# Recognition of a yippee-like protein by a nanobody

The target was Protein yippee-like, from Caryophyllales.

Target sequence: MANESRVYSCNNCLNPVAFSKHLLSKAFVAKSGRAAMFGETMNVTVGEKTVKKLMTGDFTVGEIYCAKCGQVLGWKYFQAHQPNQVYKEGKFILELAKLVKSA

Starting nanobody, numbered sequentially along the chain: QVQLVESGGGLVQAGGSLRLACIASGRTSGVDLMAWFRQAPGKEREFVAAIFWSSGSAYYGESVKGRFTISRDNAKNTVYLQMNRLKPEDTAVYFCAAQLDAPFYSLSPGDVDFWGQGTQVTVSS

Computed backbone of the complex, before any changes:
Amino acid sequence: MANESRVYSCNNCLNPVAFSKHLLSKAFVAKSGRAAMFGETMNVTVGEKTVKKLMTGDFTVGEIYCAKCGQVLGWKYFQAHQPNQVYKEGKFILELAKLVKSA
Amino acid sequence: QVQLVESGGGLVQAGGSLRLACIASGRTSGVDLMAWFRQAPGKEREFVAAIFWSSGSAYYGESVKGRFTISRDNAKNTVYLQMNRLKPEDTAVYFCAAQLDAPFYSLSPGDVDFWGQGTQVTVSS
């Protein structure tokens, strides 16, 4: 028997934004709570690319917005300049506190 | 450069408690996430708990949630791990870890910027 893929939705408007089958890692945190990395998302808008200069190195990122209600859901990584951070490129980090999981 | 020194490890009977400490020194102004990892023989380092210096927000691995408590004392540059109801499965070398400031922090050992030397915890049945 196969498990059904669950959907993560924006907790403000219930807009579906990611499938659980695209979840790559829950091993992330922010000061606001737990976060998860996804390989793909849906029904989101990615904002203007900005360079963040951090002690870990420079990152080029964009904020992820729910396409329906505009809630900031996380960040998309476009470029990481440190070799140990390159695995984040092209990936979406979503704040779990802003999501609800449903089938 | 950041130096992390762990203490408080030892031998304890199952069901018992230990408190680990990690003192941070050196160029610590760029560090906000402190964490504990552990490594049992023949296994990879696994996340145990993390805490932010700035907010005190804490996060736990599933195997220790409800039993372990991470805390901080900013005045002493020290992070603690209170380990209660210890099990033989908790036997490992426990490492203090630090990550430099970032928008999101990985709980993967590969993203740790600074490690301590480790302290042995052995839980006998």

All structures and binding outcomes here were predicted by computer modelling, and none was measured.

## CDR3 and the target's strands

The first step changed the binder's phenylalanine 104 to tyrosine and aspartate 111 to glutamate, both in CDR3. Neither had assignable contacts, since the starting nanobody could not be placed reliably. The pair was expected to enhance affinity, and this design became the reference, the basis for further edits. Tyr104 lay against target Ala30, Gly74, Trp75, Ile93 and Glu95, hydrogen-bonding to the last. Glu111 touched target Gln85, hydrogen-bonded to Tyr87 and formed a salt bridge with Lys88. The added hydroxyl, the longer acidic side chain or both may have anchored the loop.

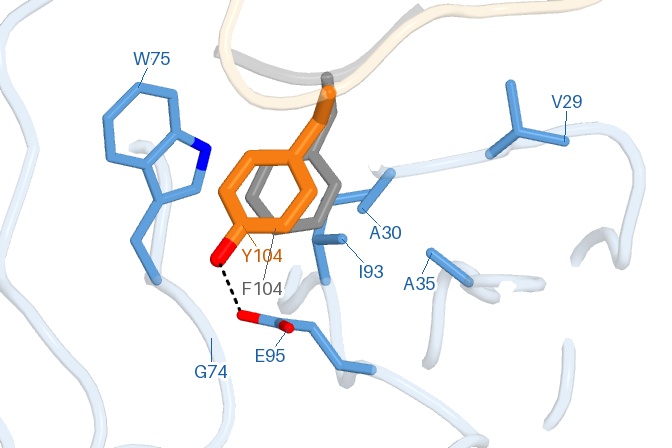
Phenylalanine 104 (gray) to tyrosine (orange), with target residues in blue, including Ala30, Trp75, Ile93 and Glu95. Dashes in these pictures mark polar contacts in a single prediction; only those that persist from model to model count as bonds in the text.

Next came proline 103 to asparagine and tyrosine 105 to phenylalanine. Pro103 had rested on target Trp75, while Tyr105 had both packing contact and a backbone-to-backbone hydrogen bond with target Val29. Affinity was expected to fall sharply, and the reference stood. No dependable binding mode emerged, perhaps because the loop lost proline's rigidity, although the missing hydroxyl could also have mattered.

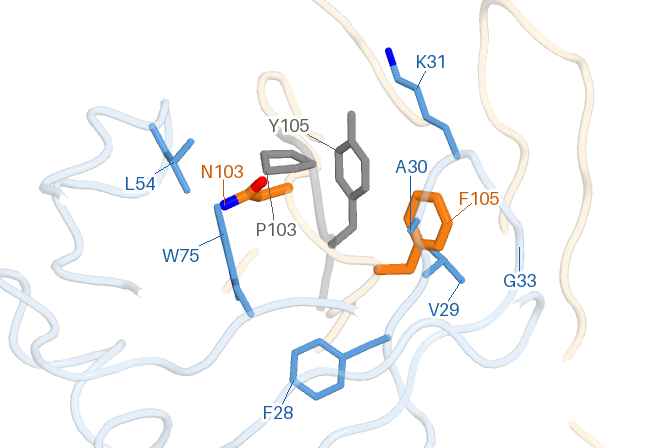
Proline 103 to asparagine and tyrosine 105 to phenylalanine, overlaid on the earlier pose near target Val29 and Trp75.

Changing only tyrosine 105 to lysine again altered the partner of target Val29. This edit was expected to reduce affinity and was dropped. The pose became uncertain, suggesting that a flexible, charged chain supported this part of the loop less well than an aromatic ring.

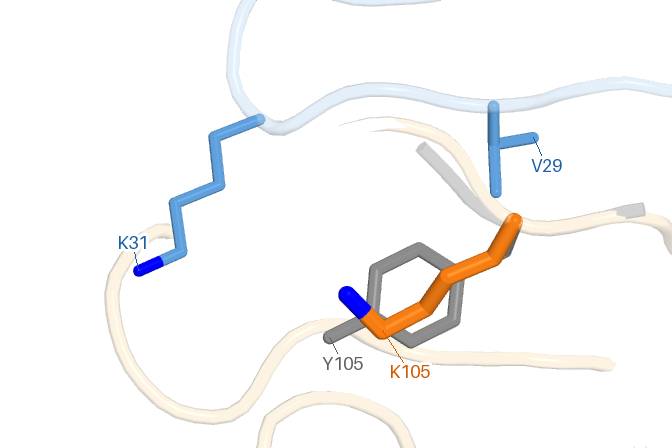
Tyrosine 105 to lysine, with target Val29 and Lys31.

The following step combined tyrosine 59 to isoleucine, in CDR2, with tyrosine 104 to glycine. Tyr59 had covered target Val29, Gly33 and Arg34, and Tyr104 the patch around Trp75 and Glu95. Expected affinity was about unchanged, so the reference was kept. Ile59 still met target Val29 and Arg34, but Gly104 only grazed Val29, Trp75 and Tyr77. Binder Pro103 left target Trp75 for Phe59 and Val61, binder Leu100 gained target Thr56, and binder Asp101 lost its salt bridge to target Lys31. The new packing may have offset the missing ring.

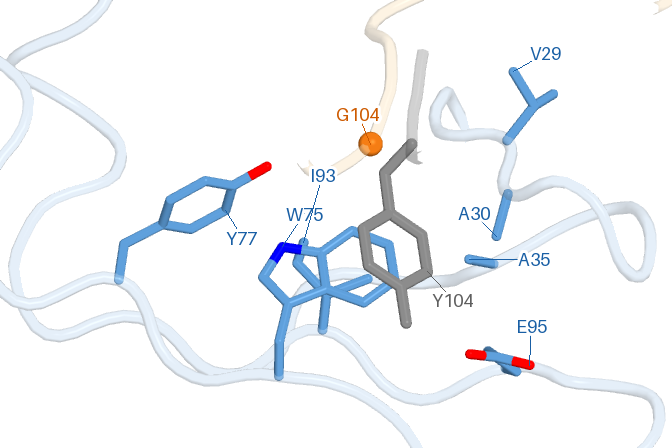
Tyrosine 104 to glycine, with target residues including Val29, Trp75, Tyr77 and Glu95.

An edit of serine 106 to isoleucine replaced a small CDR3 residue lying against target Phe28. It was expected to reduce affinity and was set aside. The nanobody could no longer be positioned with confidence; a branched side chain may have been too bulky here, even beside a hydrophobic partner.

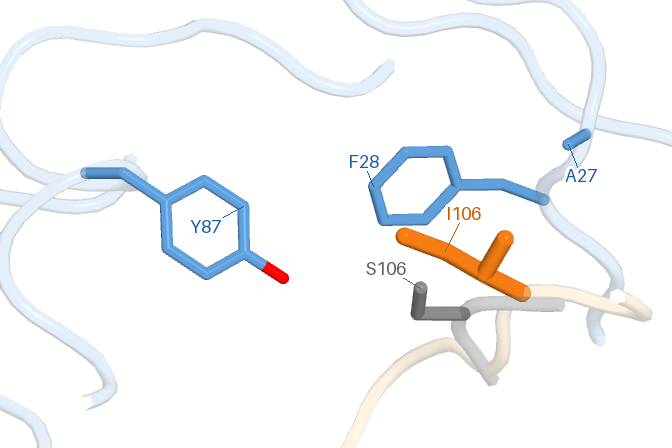
Serine 106 to isoleucine, with target Ala27, Phe28 and Tyr87.

Aspartate 101 to arginine was then paired with tyrosine 105 to threonine. Asp101 had formed a salt bridge with target Lys31, and Tyr105 had adjoined target Val29. A large reduction in affinity was expected, and neither edit was kept. The complex had no reliable arrangement. Arginine might have repelled the lysine, but this step could not separate that effect from the loss of the ring.

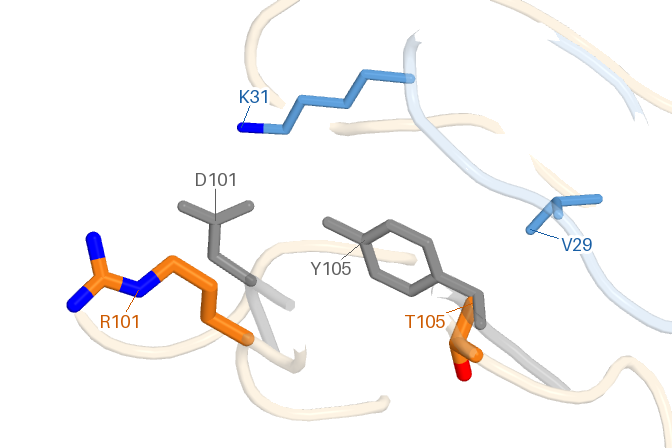
Aspartate 101 to arginine and tyrosine 105 to threonine, with target Val29 and Lys31.

## The flanks of CDR3

Alanine 102 to glycine and serine 108 to arginine altered two binder residues without consistent target contacts. Together they were expected to enhance affinity, and both entered the reference. Arg108 lay against target Tyr87 and hydrogen-bonded to it, while Gly102 brushed target Leu54 and Trp75. Binder Asp101 lost its bridge to target Lys31, and binder Tyr105 its packing with target Val29. Arginine's reach offered a plausible explanation, although glycine's flexibility could also have contributed.

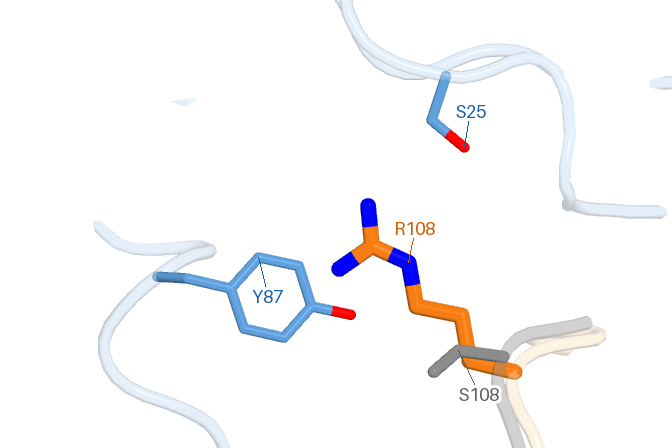
Serine 108 to arginine, with target Ser25 and Tyr87.

The next edit, leucine 100 to methionine, concerned a binder side chain touching target Met55. It was expected to leave affinity much the same, and leucine stayed. Met100 made the same contact, consistent with a surface that accepted either similarly sized hydrophobic residue.

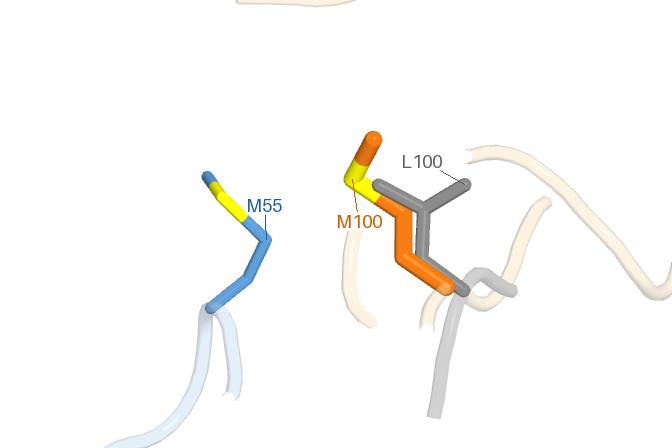
Leucine 100 to methionine, with target Met55.

## Around the target's Val29 and Lys31

In CDR2, phenylalanine 52 to aspartate replaced a ring spanning target Val29, Ala30 and Lys31. The edit was expected to reduce affinity greatly and was discarded. No trustworthy pose remained. Any attraction to the lysine apparently failed to repay the loss of nonpolar packing.

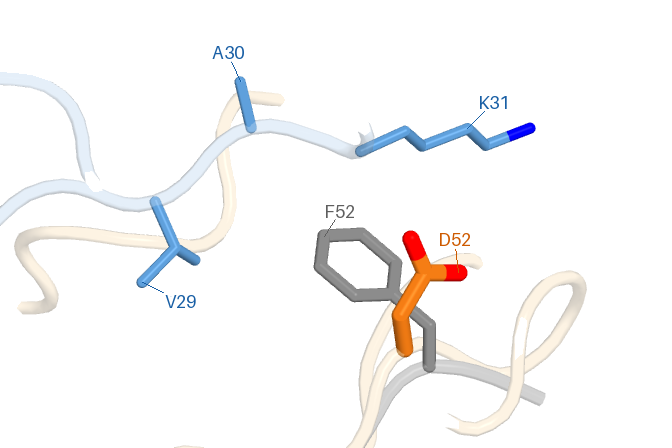
Phenylalanine 52 to aspartate, overlaid on the earlier pose beside target Val29, Ala30 and Lys31.

Another step joined phenylalanine 52 to tryptophan with tyrosine 104 to glutamate. The old rings had covered target Val29 to Lys31 and the patch around Trp75 and Glu95, respectively. Expected affinity dropped steeply, leaving the reference in place. The binding mode was unresolved. Glutamate may have suited a largely nonpolar site bearing another acid poorly, but the larger ring at 52 was also a possible cause.

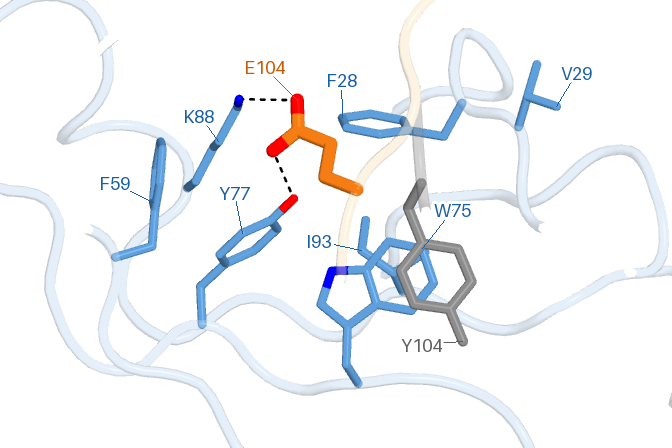
Tyrosine 104 to glutamate, with target residues including Phe28, Trp75, Lys88 and Ile93.

In CDR1, aspartate 32 to asparagine neutralized a residue that had formed a salt bridge with target Lys31. This was expected to reduce affinity, so aspartate remained. Asn32 found no lasting partner on the target. Because the two side chains are close in size, charge was probably what mattered.

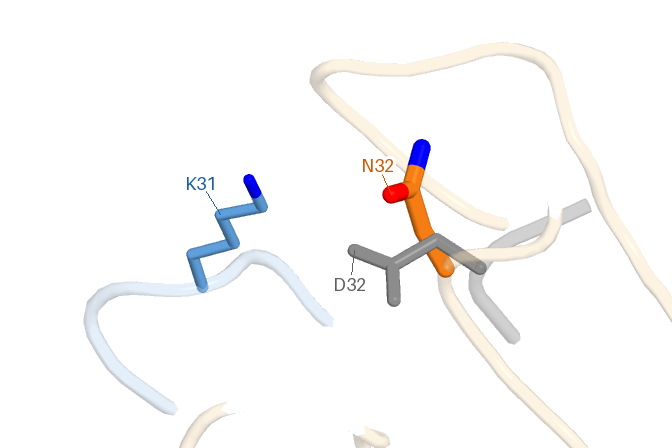
Aspartate 32 to asparagine, with target Lys31.

Tyrosine 59 to glycine removed a CDR2 side chain that touched target Val29, Gly33 and Arg34; in this reference, Tyr59 also hydrogen-bonded to the backbone of target Ala30. Reduced affinity was expected, and the edit was not adopted. Gly59 made no persistent contact. Since isoleucine had preserved some packing here, albeit alongside another edit, side-chain bulk seemed useful.

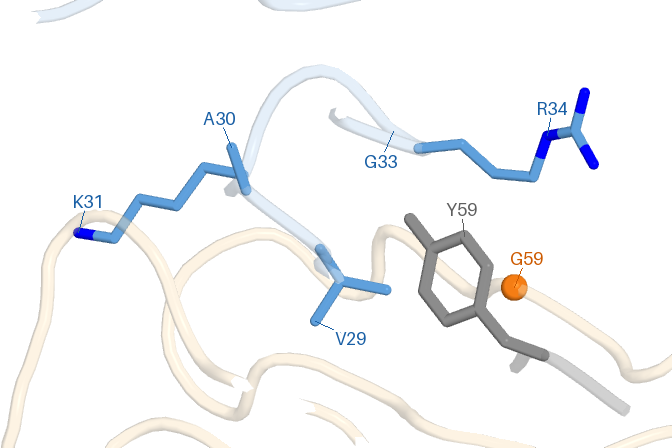
Tyrosine 59 to glycine, with target Val29, Ala30, Gly33 and Arg34.

Tyrosine 105 to threonine was then tried alone, at the CDR3 residue whose backbone paired with that of target Val29. It was expected to reduce affinity severely and was rejected. No clear pose survived. Although a backbone bond needs no particular side chain, the tyrosine may have held the loop in a shape that allowed it.

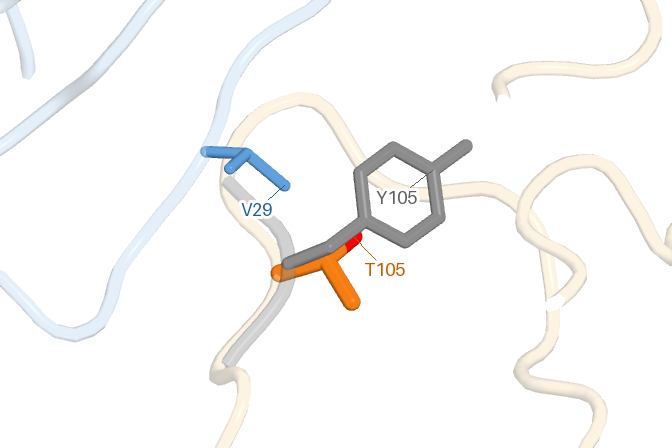
Tyrosine 105 to threonine, with target Val29.

Phenylalanine 52 to tryptophan was likewise tried alone, enlarging the binder ring over target Val29, Ala30 and Lys31. The expected loss of affinity was large, and phenylalanine was retained. Trp52 touched Ala30 and Lys31 but not Val29, and binder Asp32 lost its salt bridge to target Lys31. The bigger ring probably fitted poorly and disturbed the neighboring charge pair.

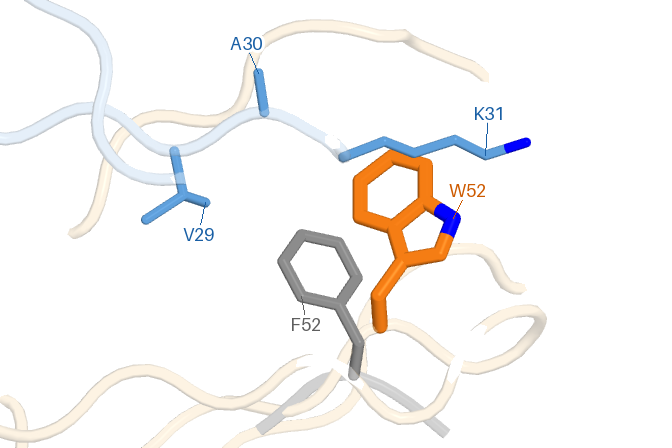
Phenylalanine 52 to tryptophan, with target Val29, Ala30 and Lys31.

## The base and tip of CDR3

Tyrosine 104 to asparagine came with aspartate 113 to valine. Tyr104 had occupied the patch around target Trp75 and bonded to Glu95, while Asp113 had touched target Met55. The pair was expected to reduce affinity markedly and went no further. With the pose uncertain, the cause could have been lost aromatic packing, an altered loop base or both.

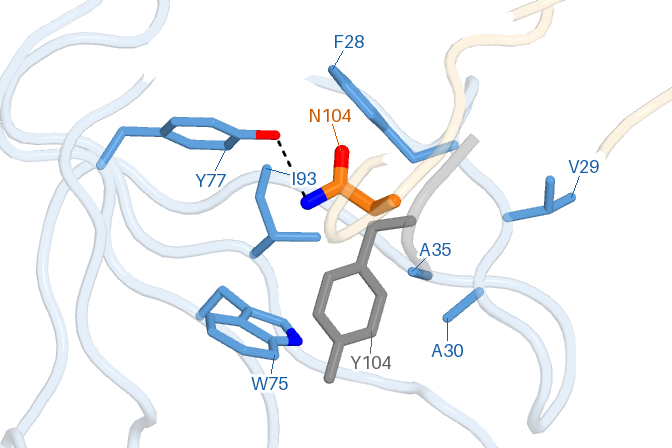
Tyrosine 104 to asparagine, with target residues including Ala30, Trp75 and Ile93.

Glutamine 99 to tyrosine changed a binder residue with no regular target contact. It was expected to enhance affinity and joined the reference. Tyr99 had no steady contact either, but binder Tyr105 regained its packing with target Val29, while binder Tyr59 lost its bond to target Ala30. These contacts did not clearly explain the gain; an indirect effect on loop shape was possible.

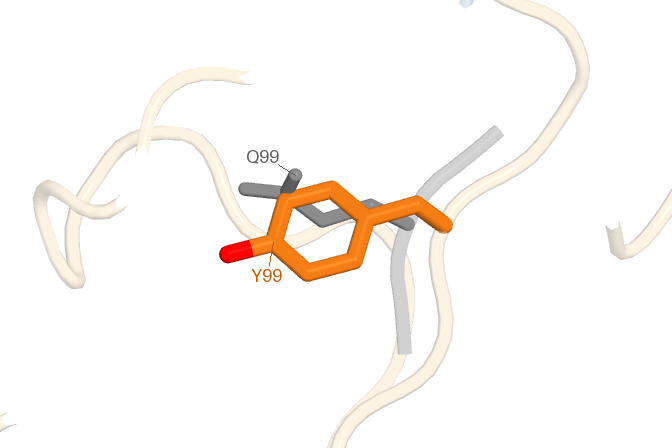
Glutamine 99 to tyrosine, with no target residue near enough to be drawn.

Proline 103 to threonine was combined with tyrosine 105 to phenylalanine, at the binder residues meeting target Trp75 and Val29. These edits were expected to reduce affinity, and the reference held. Both new residues preserved the old contacts, including the backbone bond, but binder Phe114 parted from target Met55. Either edit might have shifted the loop enough to affect its base.

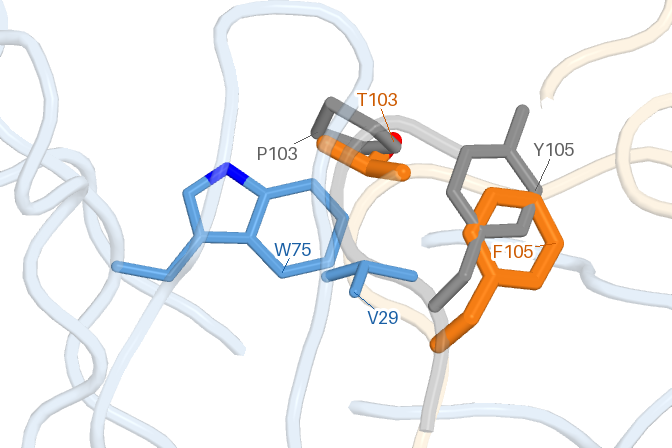
Proline 103 to threonine and tyrosine 105 to phenylalanine, with target Val29 and Trp75.

## The interface as a whole

The best design carried Tyr99, Gly102, Tyr104, Arg108 and Glu111. Together these edits were expected to enhance affinity greatly over the start, although the interface was modelled with only moderate confidence.

Final sequence: QVQLVESGGGLVQAGGSLRLACIASGRTSGVDLMAWFRQAPGKEREFVAAIFWSSGSAYYGESVKGRFTISRDNAKNTVYLQMNRLKPEDTAVYFCAAYLDGPYYSLRPGEVDFWGQGTQVTVSS

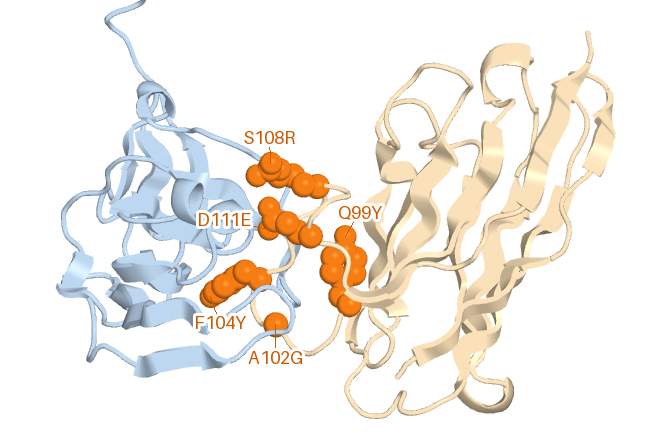
The final complex, with the target pale blue, the binder pale orange and side chains differing from the start as orange spheres.

The predictions favored a binder that paired the backbone of Tyr105 and Leu107 with target Val29 and Ala27, and surrounded Val29 with Leu33, Phe52 and a substantial side chain at 59. Binder Pro103 and Tyr104 covered target Trp75, although glycine at 104 was tolerated in one paired edit. Leucine or methionine at 100 suited target Met55, which binder Asp113 and Phe114 also touched.

The favored polar contacts were an acid at binder position 32 for target Lys31, Glu111 for target Lys88 and Arg108 for target Tyr87, the latter two tested only in pairs of edits. Tyrosine at 99 appeared to help indirectly. The predictions disfavored aspartate or tryptophan at 52, lysine or threonine at 105, isoleucine at 106, glycine at 59 and asparagine at 32. Replacing Pro103, or putting glutamate or asparagine at 104, also fared poorly, though always alongside another edit.